Client: How does an antibody grip a site that mixes acidic side chains, exposed backbone and a small hydrophobic patch? The target is a DRTGG domain-containing protein from Bacillota.

Target: MKIEEIAGILNAEILTDFSNEDTDIVYGFASDLMSDVLAYANNESLLVTGLNNMQVIRTAEMMDMSTVLFVRGKRPGKDLLDLASENSVTVLATNYTMFKTCGLLVLNGMKGIESNE

Starting Fv: VH: EVQLLESGGGLVQPGGSLRLSCAASGFTFSIFIMSWVRQAPGKGLEWVSSIDDDGDNTYYADSVKGRFTISRDNSKNTLYLQMNSLRAEDTAVYYCARQPLPIPFSEEDGEVWGQGTTVTVSS VL: QAVLTQPASLSASPGASASLTCTLRSGKRIGAHQVYWYQQKPGSPPQYLLRYQTDSYKQQGSGVPSRFSGSKDASANAGILLISGLQSEDEADYYCMIEQMNIEVFGGGTKLTVL

Here is the predicted structure of the unmutated complex.
């Protein structure tokens, strides 16, 4: 899925400028625990989280993940968005809960990550 | 037979208050996001407010923030709009609308509008 | 500048097609917004027609004929409502709407005349 498709499906706002409009995101990984993200996610994944702090951007940076989606209306502050922009991380926010967000993403073709990969 | 029926409109002086109600029937009210949309005489549609399915989150147009309060009672299948500090520019037909489900089970889970109730704010 | 711009009027012949546009203000991209369409006849409430995000994420309103369809024109930054096989009862006002973070914005509406 492209970032704009994700935004429309989730009634989400894209909170950072992004220069790669043709980026195709195939996998999603949803967690509020950044140690699980570090252990199990990959750089091809959309990070879906309700955790609204700078640690999320640091984790995405360490995993070389390009895109982060905040759920439950948790709009990140300017400092977080500035850090994300500086590191070329695209940030979206939706008012949907984590389960509904993941459900809509999967129904529209996003894949999960298996632990044996 | 999904139905939405608005009531509580009328003539009111500037600075006055009015409470609109919307009675819902023929569907499971508690799983739908609900909205109020208004239309001034001879004008287009203007979104006023929305409330999520459990009522925990509310959203308002800038033109009504601080004056209007949306609420719902899922046990009575009723949506409300409390309008305070009314102004002449609030004169409109007020429609109750049921938003479509993000993941519909059928075409019947689409958006539905009521017939509207008229609010006139004048001296 | 309005967030959504619709032409004030459009005319088309019975049996033809009408293409109604809903242009999003520059600085935002229509691809990131689900587009909703409504029909309103004089003296009546609006009626939901459909919503469109992608060909795989869209919804037709209950009882709305398949000759009504939604799409997007990314180069024009616009949502499109196509009405094929125009009938006299299609003469109405048509509104588009977008939603983002539970905030809704309507276009100004287009009066469609079927001559």
């Amino acid at each position: 899925m492209k970032i704009e498709e994700i935004a429309g499906i989730l009634n989400a706002e894209i909170l950072t400028d992004f220069s790669n409009e043709d980026t195709d995101i195939v996998y999603g990984f949803a967690s509020d625990l950044m140690s699980d993200v570090l252990a199990y996610a990959n750089n091809e994944s959309l990070l879906v989280t309700g955790l609204n702090n700078m640690q999320v951007i640091r984790t995405a940076e360490m995993m070389d993940m390009s895109t982060v989606l905040f759920v439950r209306g948790k709009r990140p502050g300017k400092d977080l968005l500035d850090l994300a922009s500086e590191n070329s991380v695209t940030v979206l926010a939706t008012n949907y809960t984590m389960f509904k967000t993941c459900g809509l993403l999967v129904l529209n073709g996003m894949k999960g990550i298996e632990s044996n990969e | 037979e999904v139905q939405l029926l608005e009531s509580g409109g009328g003539l009111v002086q500037p600075g006055g208050s009015l409470r609109l109600s919307c009675a819902a029937s023929g569907f499971t009210f508690s799983i739908f996001i609900m909205s109020w949309v208004r239309q001034a005489p001879g004008k287009g549609l203007e979104w006023v407010s929305s409330i999520d399915d459990d009522g925990d989150n509310t959203y308002y147009a800038d033109s009504v923030k601080g004056r209007f309060t949306i609420s719902r009672d899922n046990s009575k299948n009723t949506l409300y709009l409390q309008m305070n500090s009314l102004r002449a520019e609030d004169t409109a037909v007020y429609y109750c609308a049921r938003q479509p489900l993000p993941i519909p089970f059928s075409e019947e889970d689409g958006e539905v509008w009521g017939q509207g109730t008229t609010v006139t704010v004048s001296s | 500048q309005a967030v959504l711009t619709q032409p004030a009027s459009l005319s088309a012949s019975p049996g033809a097609s009408a293409s109604l546009t809903c242009t999003l203000r520059s600085g935002k991209r229509i691809g990131a917004h689900q587009v909703y369409w409504y029909q309103q006849k004089p003296g009546s409430p609006p009626q939901y027609l459909l919503r469109y995000q992608t060909d795989s994420y869209k919804q037709q309103g209950s009882g709305v004929p398949s000759r009504f369809s939604g799409s997007k024109d990314a180069s024009a930054n616009a949502g499109i409502l196509l009405i094929s096989g125009l009938q006299s009862e299609d003469e109405a006002d048509y509104y588009c709407m977008i939603e983002q973070m539970n905030i809704e914005v309507f276009g100004g509406g287009t009066k469609l005349t079927v001559l």

Consultant: Structures and binding changes here come from a model's predictions, not from experiments. Numbering is sequential along each chain; binder residues carry VH or VL, and unlabelled residues are the target's. Initially, VH Pro102 and VH Ile103 cover Leu104, VL Arg29 pairs with Glu4 and Glu21, and the backbone of VL Met101 hydrogen-bonds to Asn11 and Asn95.

Client: What does VH Asp54Glu/VL Glu99Asn do?

Consultant: It ranks far higher and becomes the working design. VL position 99 rests against Asn11 before and after, while neither residue at VH 54 makes steady contact. Shedding a negative charge near an acidic target may help, but the contacts single out neither substitution.

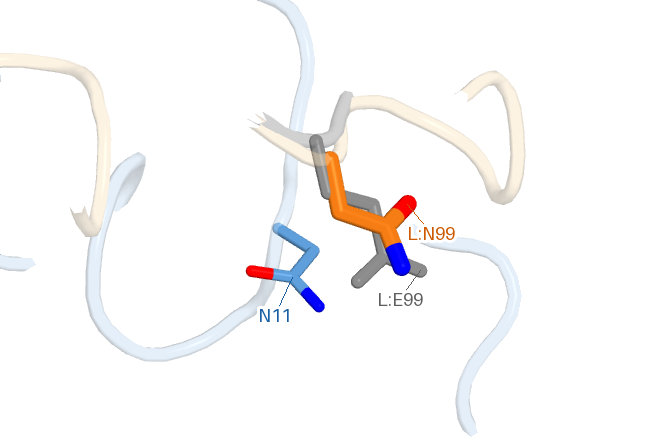
VL Glu99Asn beside Asn11, with the old side chain gray, the new one orange and the target blue. The close-ups each come from a single predicted structure, whose polar contacts are dashed; the text goes by what most predictions agree on, which may be fewer bonds.

Client: And VL Arg29Leu/Asn99Ser?

Consultant: This mutant comes out behind. Leucine gives up arginine's salt bridges to Glu4 and Glu21 and only grazes Glu4. Serine hydrogen-bonds to Asn11, but the lost charge pairing probably matters more.

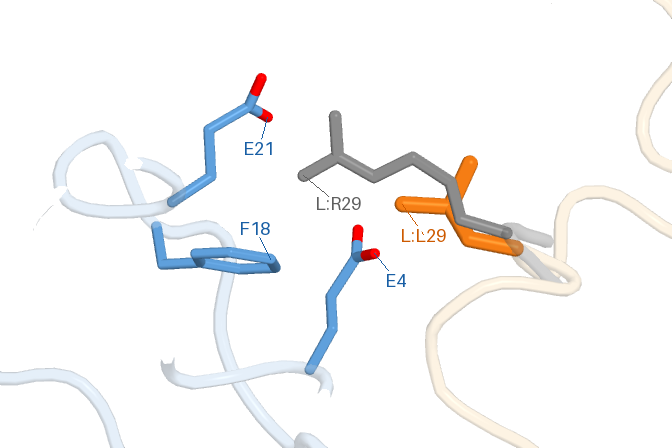
VL Arg29Leu with Glu4, Phe18 and Glu21.

Client: How does VL Gln53Phe fare?

Consultant: It is far inferior by the score. Glutamine in CDR-L2 hydrogen-bonds to the Glu4 backbone; phenylalanine instead lies against Glu5, Gly8 and Ile9. The rigid ring may be too bulky against this helix.

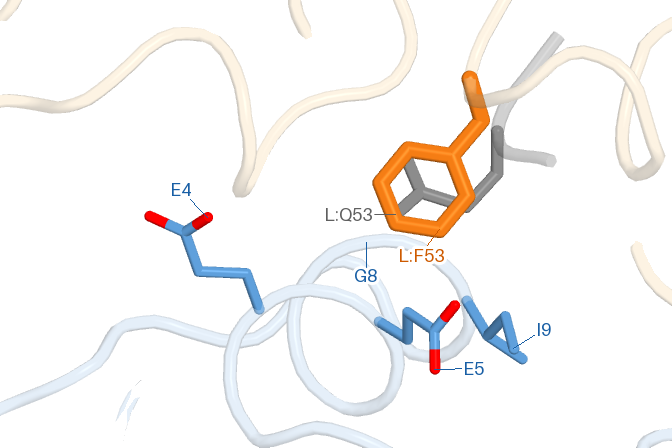
VL Gln53Phe with Glu4, Glu5, Gly8 and Ile9.

Client: What about VH Ile103Trp/VL Met101His?

Consultant: It ranks far lower, and the model cannot place the binder reliably. In the working design, isoleucine covers Leu104 and Leu107, and methionine lies along Ala93, Thr94 and Asn95. Either ring could disrupt that fit.

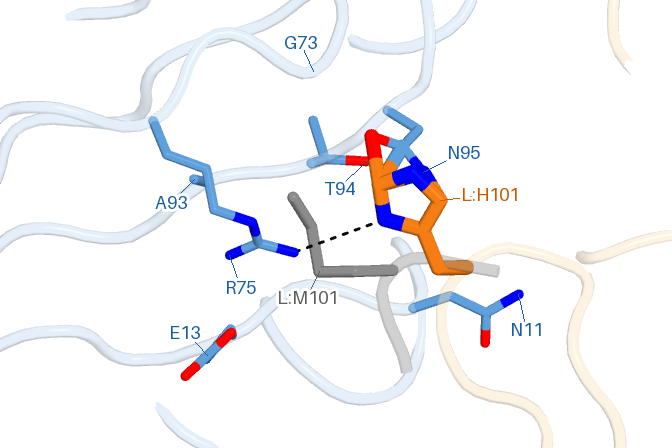
VL Met101His with target residues including Asn11, Ala93, Thr94 and Asn95.

Client: And VL Gln53Leu?

Consultant: That is predicted to be beneficial, and it joins the working design. Leucine loses the bond to the Glu4 backbone but keeps Gly8 and adds Ile9. Glycine leaves a shallow patch on the helix, which seems to suit a moderate aliphatic side chain better than phenylalanine's ring.

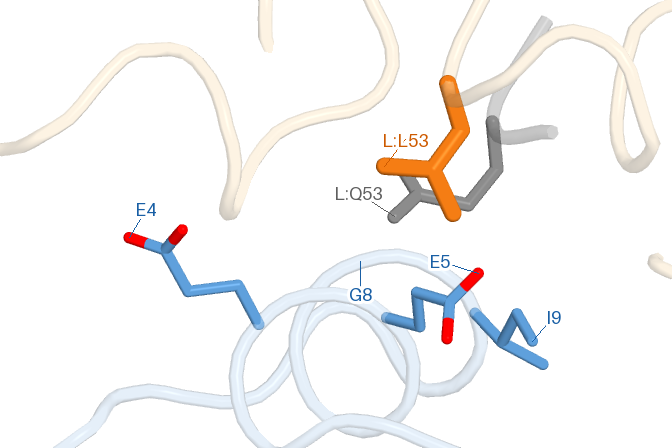
VL Gln53Leu with Glu4, Glu5, Gly8 and Ile9.

Client: What happens with VL Leu53Val/Thr54Asn?

Consultant: The pair falls far behind. Valine still meets Gly8 and Ile9, but asparagine keeps little of threonine's contact with Glu5, and VL Met101 leaves Ala12 and Glu13. Looser packing along the helix is plausible, through either substitution.

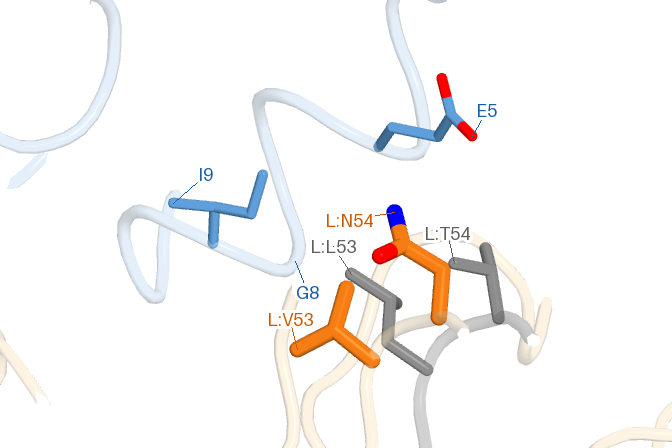
VL Leu53Val/Thr54Asn with Glu5, Gly8 and Ile9.

Client: And VL Tyr57Met/Asn99Leu?

Consultant: It is predicted to be strongly deleterious. Tyrosine spans Ile9 and Asn108, whereas methionine reaches only Ile9. Leucine still touches Asn11, but nearby VL Gln100 loses Glu13 and VL Asn102 loses its bond to Asn95. Both CDR-L2 and CDR-L3 may suffer.

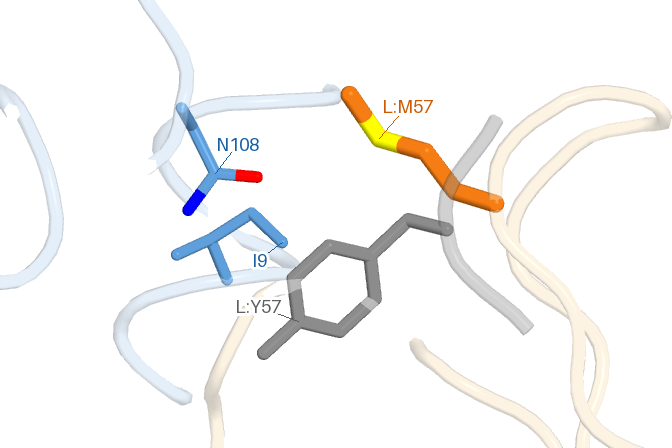
VL Tyr57Met with Ile9 and Asn108.

Client: How about VH Leu101Glu/Glu108Thr?

Consultant: This mutant ranks much lower. Neither original CDR-H3 residue holds the target steadily, nor does the threonine. The new glutamate pairs with Lys100, but VH Asp53 loses its own bridge to that lysine, VH Tyr59 leaves Asn95 and VH Ile103 leaves Leu107. One salt bridge apparently just replaces another while packing erodes.

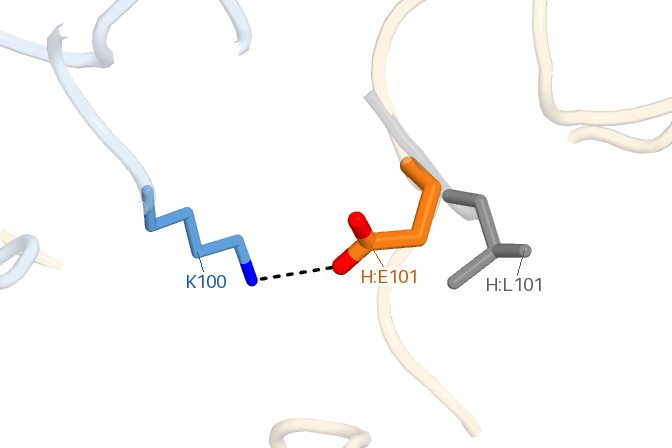
VH Leu101Glu with Lys100.

Client: What does VL Ala32Leu/Gln100Lys give?

Consultant: A far inferior mutant by the score, with no dependable binding geometry. The original alanine sits against Glu4 and bonds backbone to backbone with Gly8, so leucine may not fit. Lysine also replaces a glutamine that touches Glu13, leaving the cause uncertain.

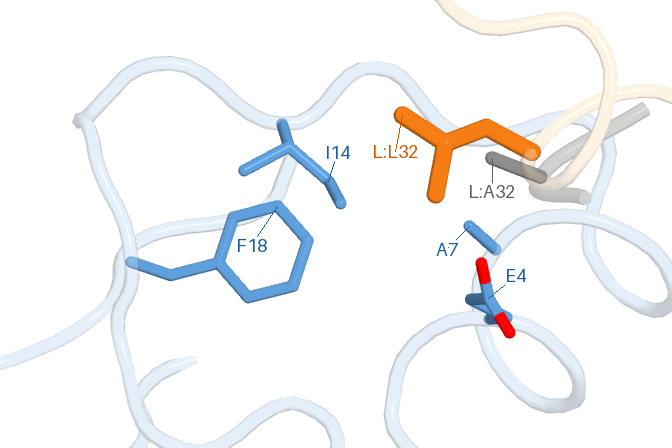
VL Ala32Leu with Glu4, Ala7, Ile14 and Phe18.

Client: And VH Ser106Gly/VL Met101Trp?

Consultant: It comes out far behind in the prediction. Tryptophan reaches Gly73 and Arg75 and hydrogen-bonds to Glu13, but methionine's backbone bonds to Asn11 and Asn95 disappear. Wider coverage may not repay that loss. VH position 106 makes no steady contact either way, though glycine could loosen its loop.

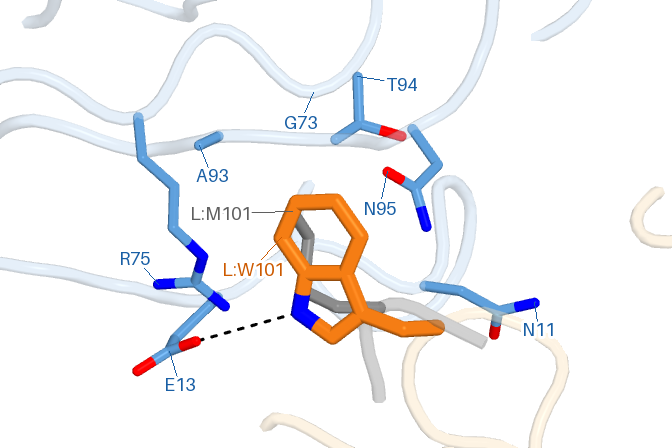
VL Met101Trp with target residues including Asn11, Glu13, Gly73, Arg75 and Asn95.

Client: What about VH Phe32Tyr/VL Asn102Gly?

Consultant: The prediction ranks it far lower. Glycine gives up asparagine's hydrogen bond to Asn95 and may make CDR-L3 floppier. Neither ring at VH 32 engages the target steadily, so glycine is the likelier cause, though it is not tested alone.

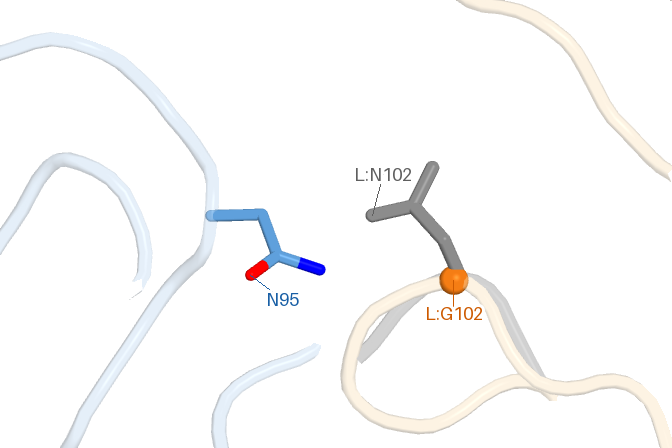
VL Asn102Gly with Asn95.

Client: And VH Ile33Glu/Gly55Leu?

Consultant: It comes out ahead and becomes the working design. Neither old residue makes steady contact. Now leucine rests on Thr97, and glutamate brushes Tyr96 and Lys100. Neighbouring VH Glu54 also settles against Thr97 and Lys100, hydrogen-bonding to the threonine. This broader CDR-H2 footprint seems to outweigh the VL contacts lost at Glu5, Ala12 and Glu13.

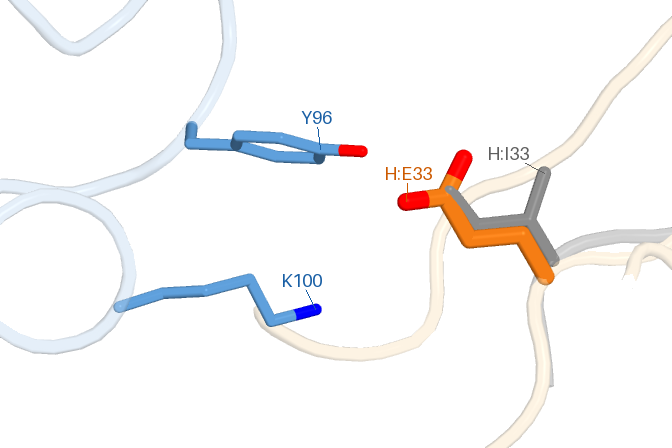
VH Ile33Glu with Tyr96 and Lys100.

Client: How does VL Gln100Asp do?

Consultant: It is predicted to be deleterious. Glutamine lies against Glu13, whereas aspartate finds no steady partner, and VL Met101 loses its packing against Asn95. Aspartate is probably too short, and its charge may repel Glu13.

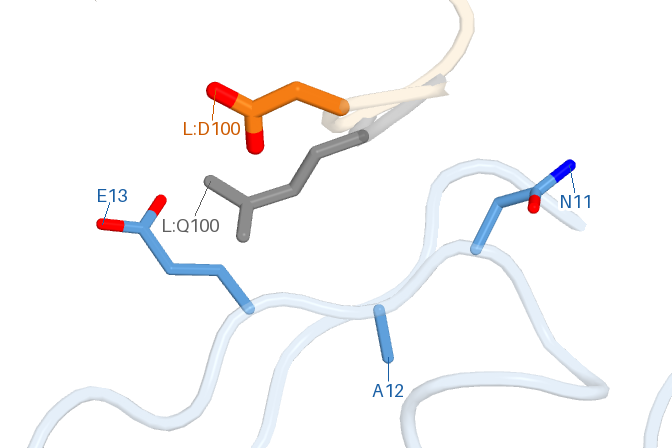
VL Gln100Asp with Asn11, Ala12 and Glu13.

Client: And VH Phe32Tyr/VL Met101Trp?

Consultant: This combination ranks lower. Tryptophan again reaches Gly73 and Arg75, this time keeping both backbone bonds, so their loss cannot explain both tryptophan mutants. VH Tyr32 makes no steady contact, VL Leu53 loses Ile9, and Lys100 swaps VH Glu54 for VH Glu33. These contacts offer no clear explanation.

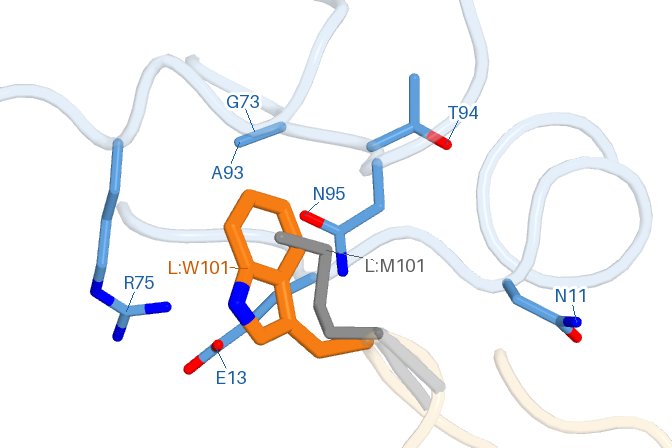
VL Met101Trp with target residues including Asn11, Gly73, Arg75 and Asn95.

Client: What about VL Gly31Lys/Gln34Asn?

Consultant: It is inferior by the score. Where glycine only skims Glu4, lysine lies against it and pairs with Glu21. Asparagine keeps glutamine's bond to the Gly8 backbone but not its packing. Meanwhile VL Arg29 loses its bridge to Glu4 and VL Ala32 its bond to Gly8, suggesting that CDR-L1 sits less well.

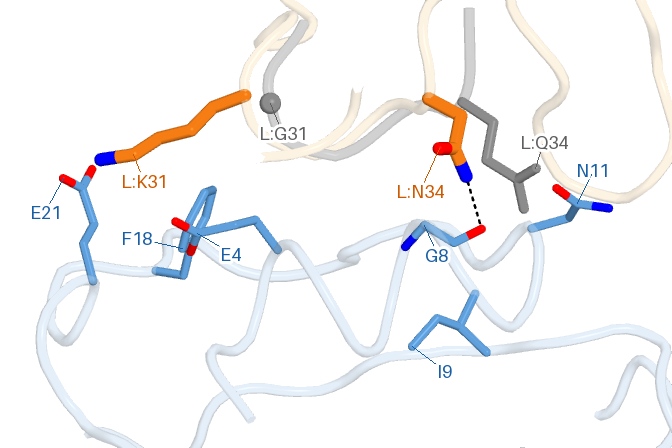
VL Gly31Lys/Gln34Asn with target residues including Glu4, Gly8 and Glu21.

Client: Which design ranks highest overall?

Consultant: The one carrying VH Ile33Glu/Asp54Glu/Gly55Leu and VL Gln53Leu/Glu99Asn. It ranks far above the start, with a confidently predicted interface.

Its sequence: VH: EVQLLESGGGLVQPGGSLRLSCAASGFTFSIFEMSWVRQAPGKGLEWVSSIDDELDNTYYADSVKGRFTISRDNSKNTLYLQMNSLRAEDTAVYYCARQPLPIPFSEEDGEVWGQGTTVTVSS VL: QAVLTQPASLSASPGASASLTCTLRSGKRIGAHQVYWYQQKPGSPPQYLLRYLTDSYKQQGSGVPSRFSGSKDASANAGILLISGLQSEDEADYYCMINQMNIEVFGGGTKLTVL

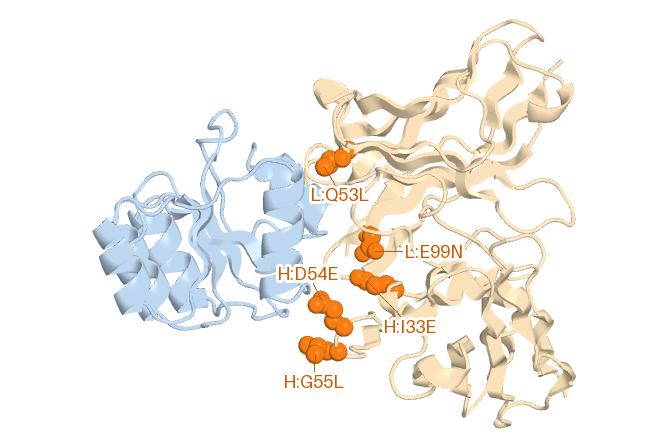
The final complex, with the target pale blue, the binder pale orange and side chains that differ from the start as orange spheres.

Client: So what does this target want from a binder?

Consultant: Along the helix bearing Gly8, the predictions favor leucine at VL 53, small alanine at VL 32 and glutamine at VL 34, with VL Arg29 pairing with Glu4 and Glu21 and VL Tyr57 spanning Ile9 and Asn108. In CDR-L3 they favor neutral amides at VL 99, 100 and 102, around a flexible VL Met101 anchored through its backbone. They also favor VH Pro102 and VH Ile103 on the leucine patch, VH Leu55 on Thr97, and acids at VH 53 and 54 facing Lys100.

They disfavor phenylalanine at VL 53 and aspartate at VL 100. Less certainly, since those substitutions come in pairs, they disfavor rings at VL 101, bulk at VL 32 and new salt bridges gained at the expense of existing contacts.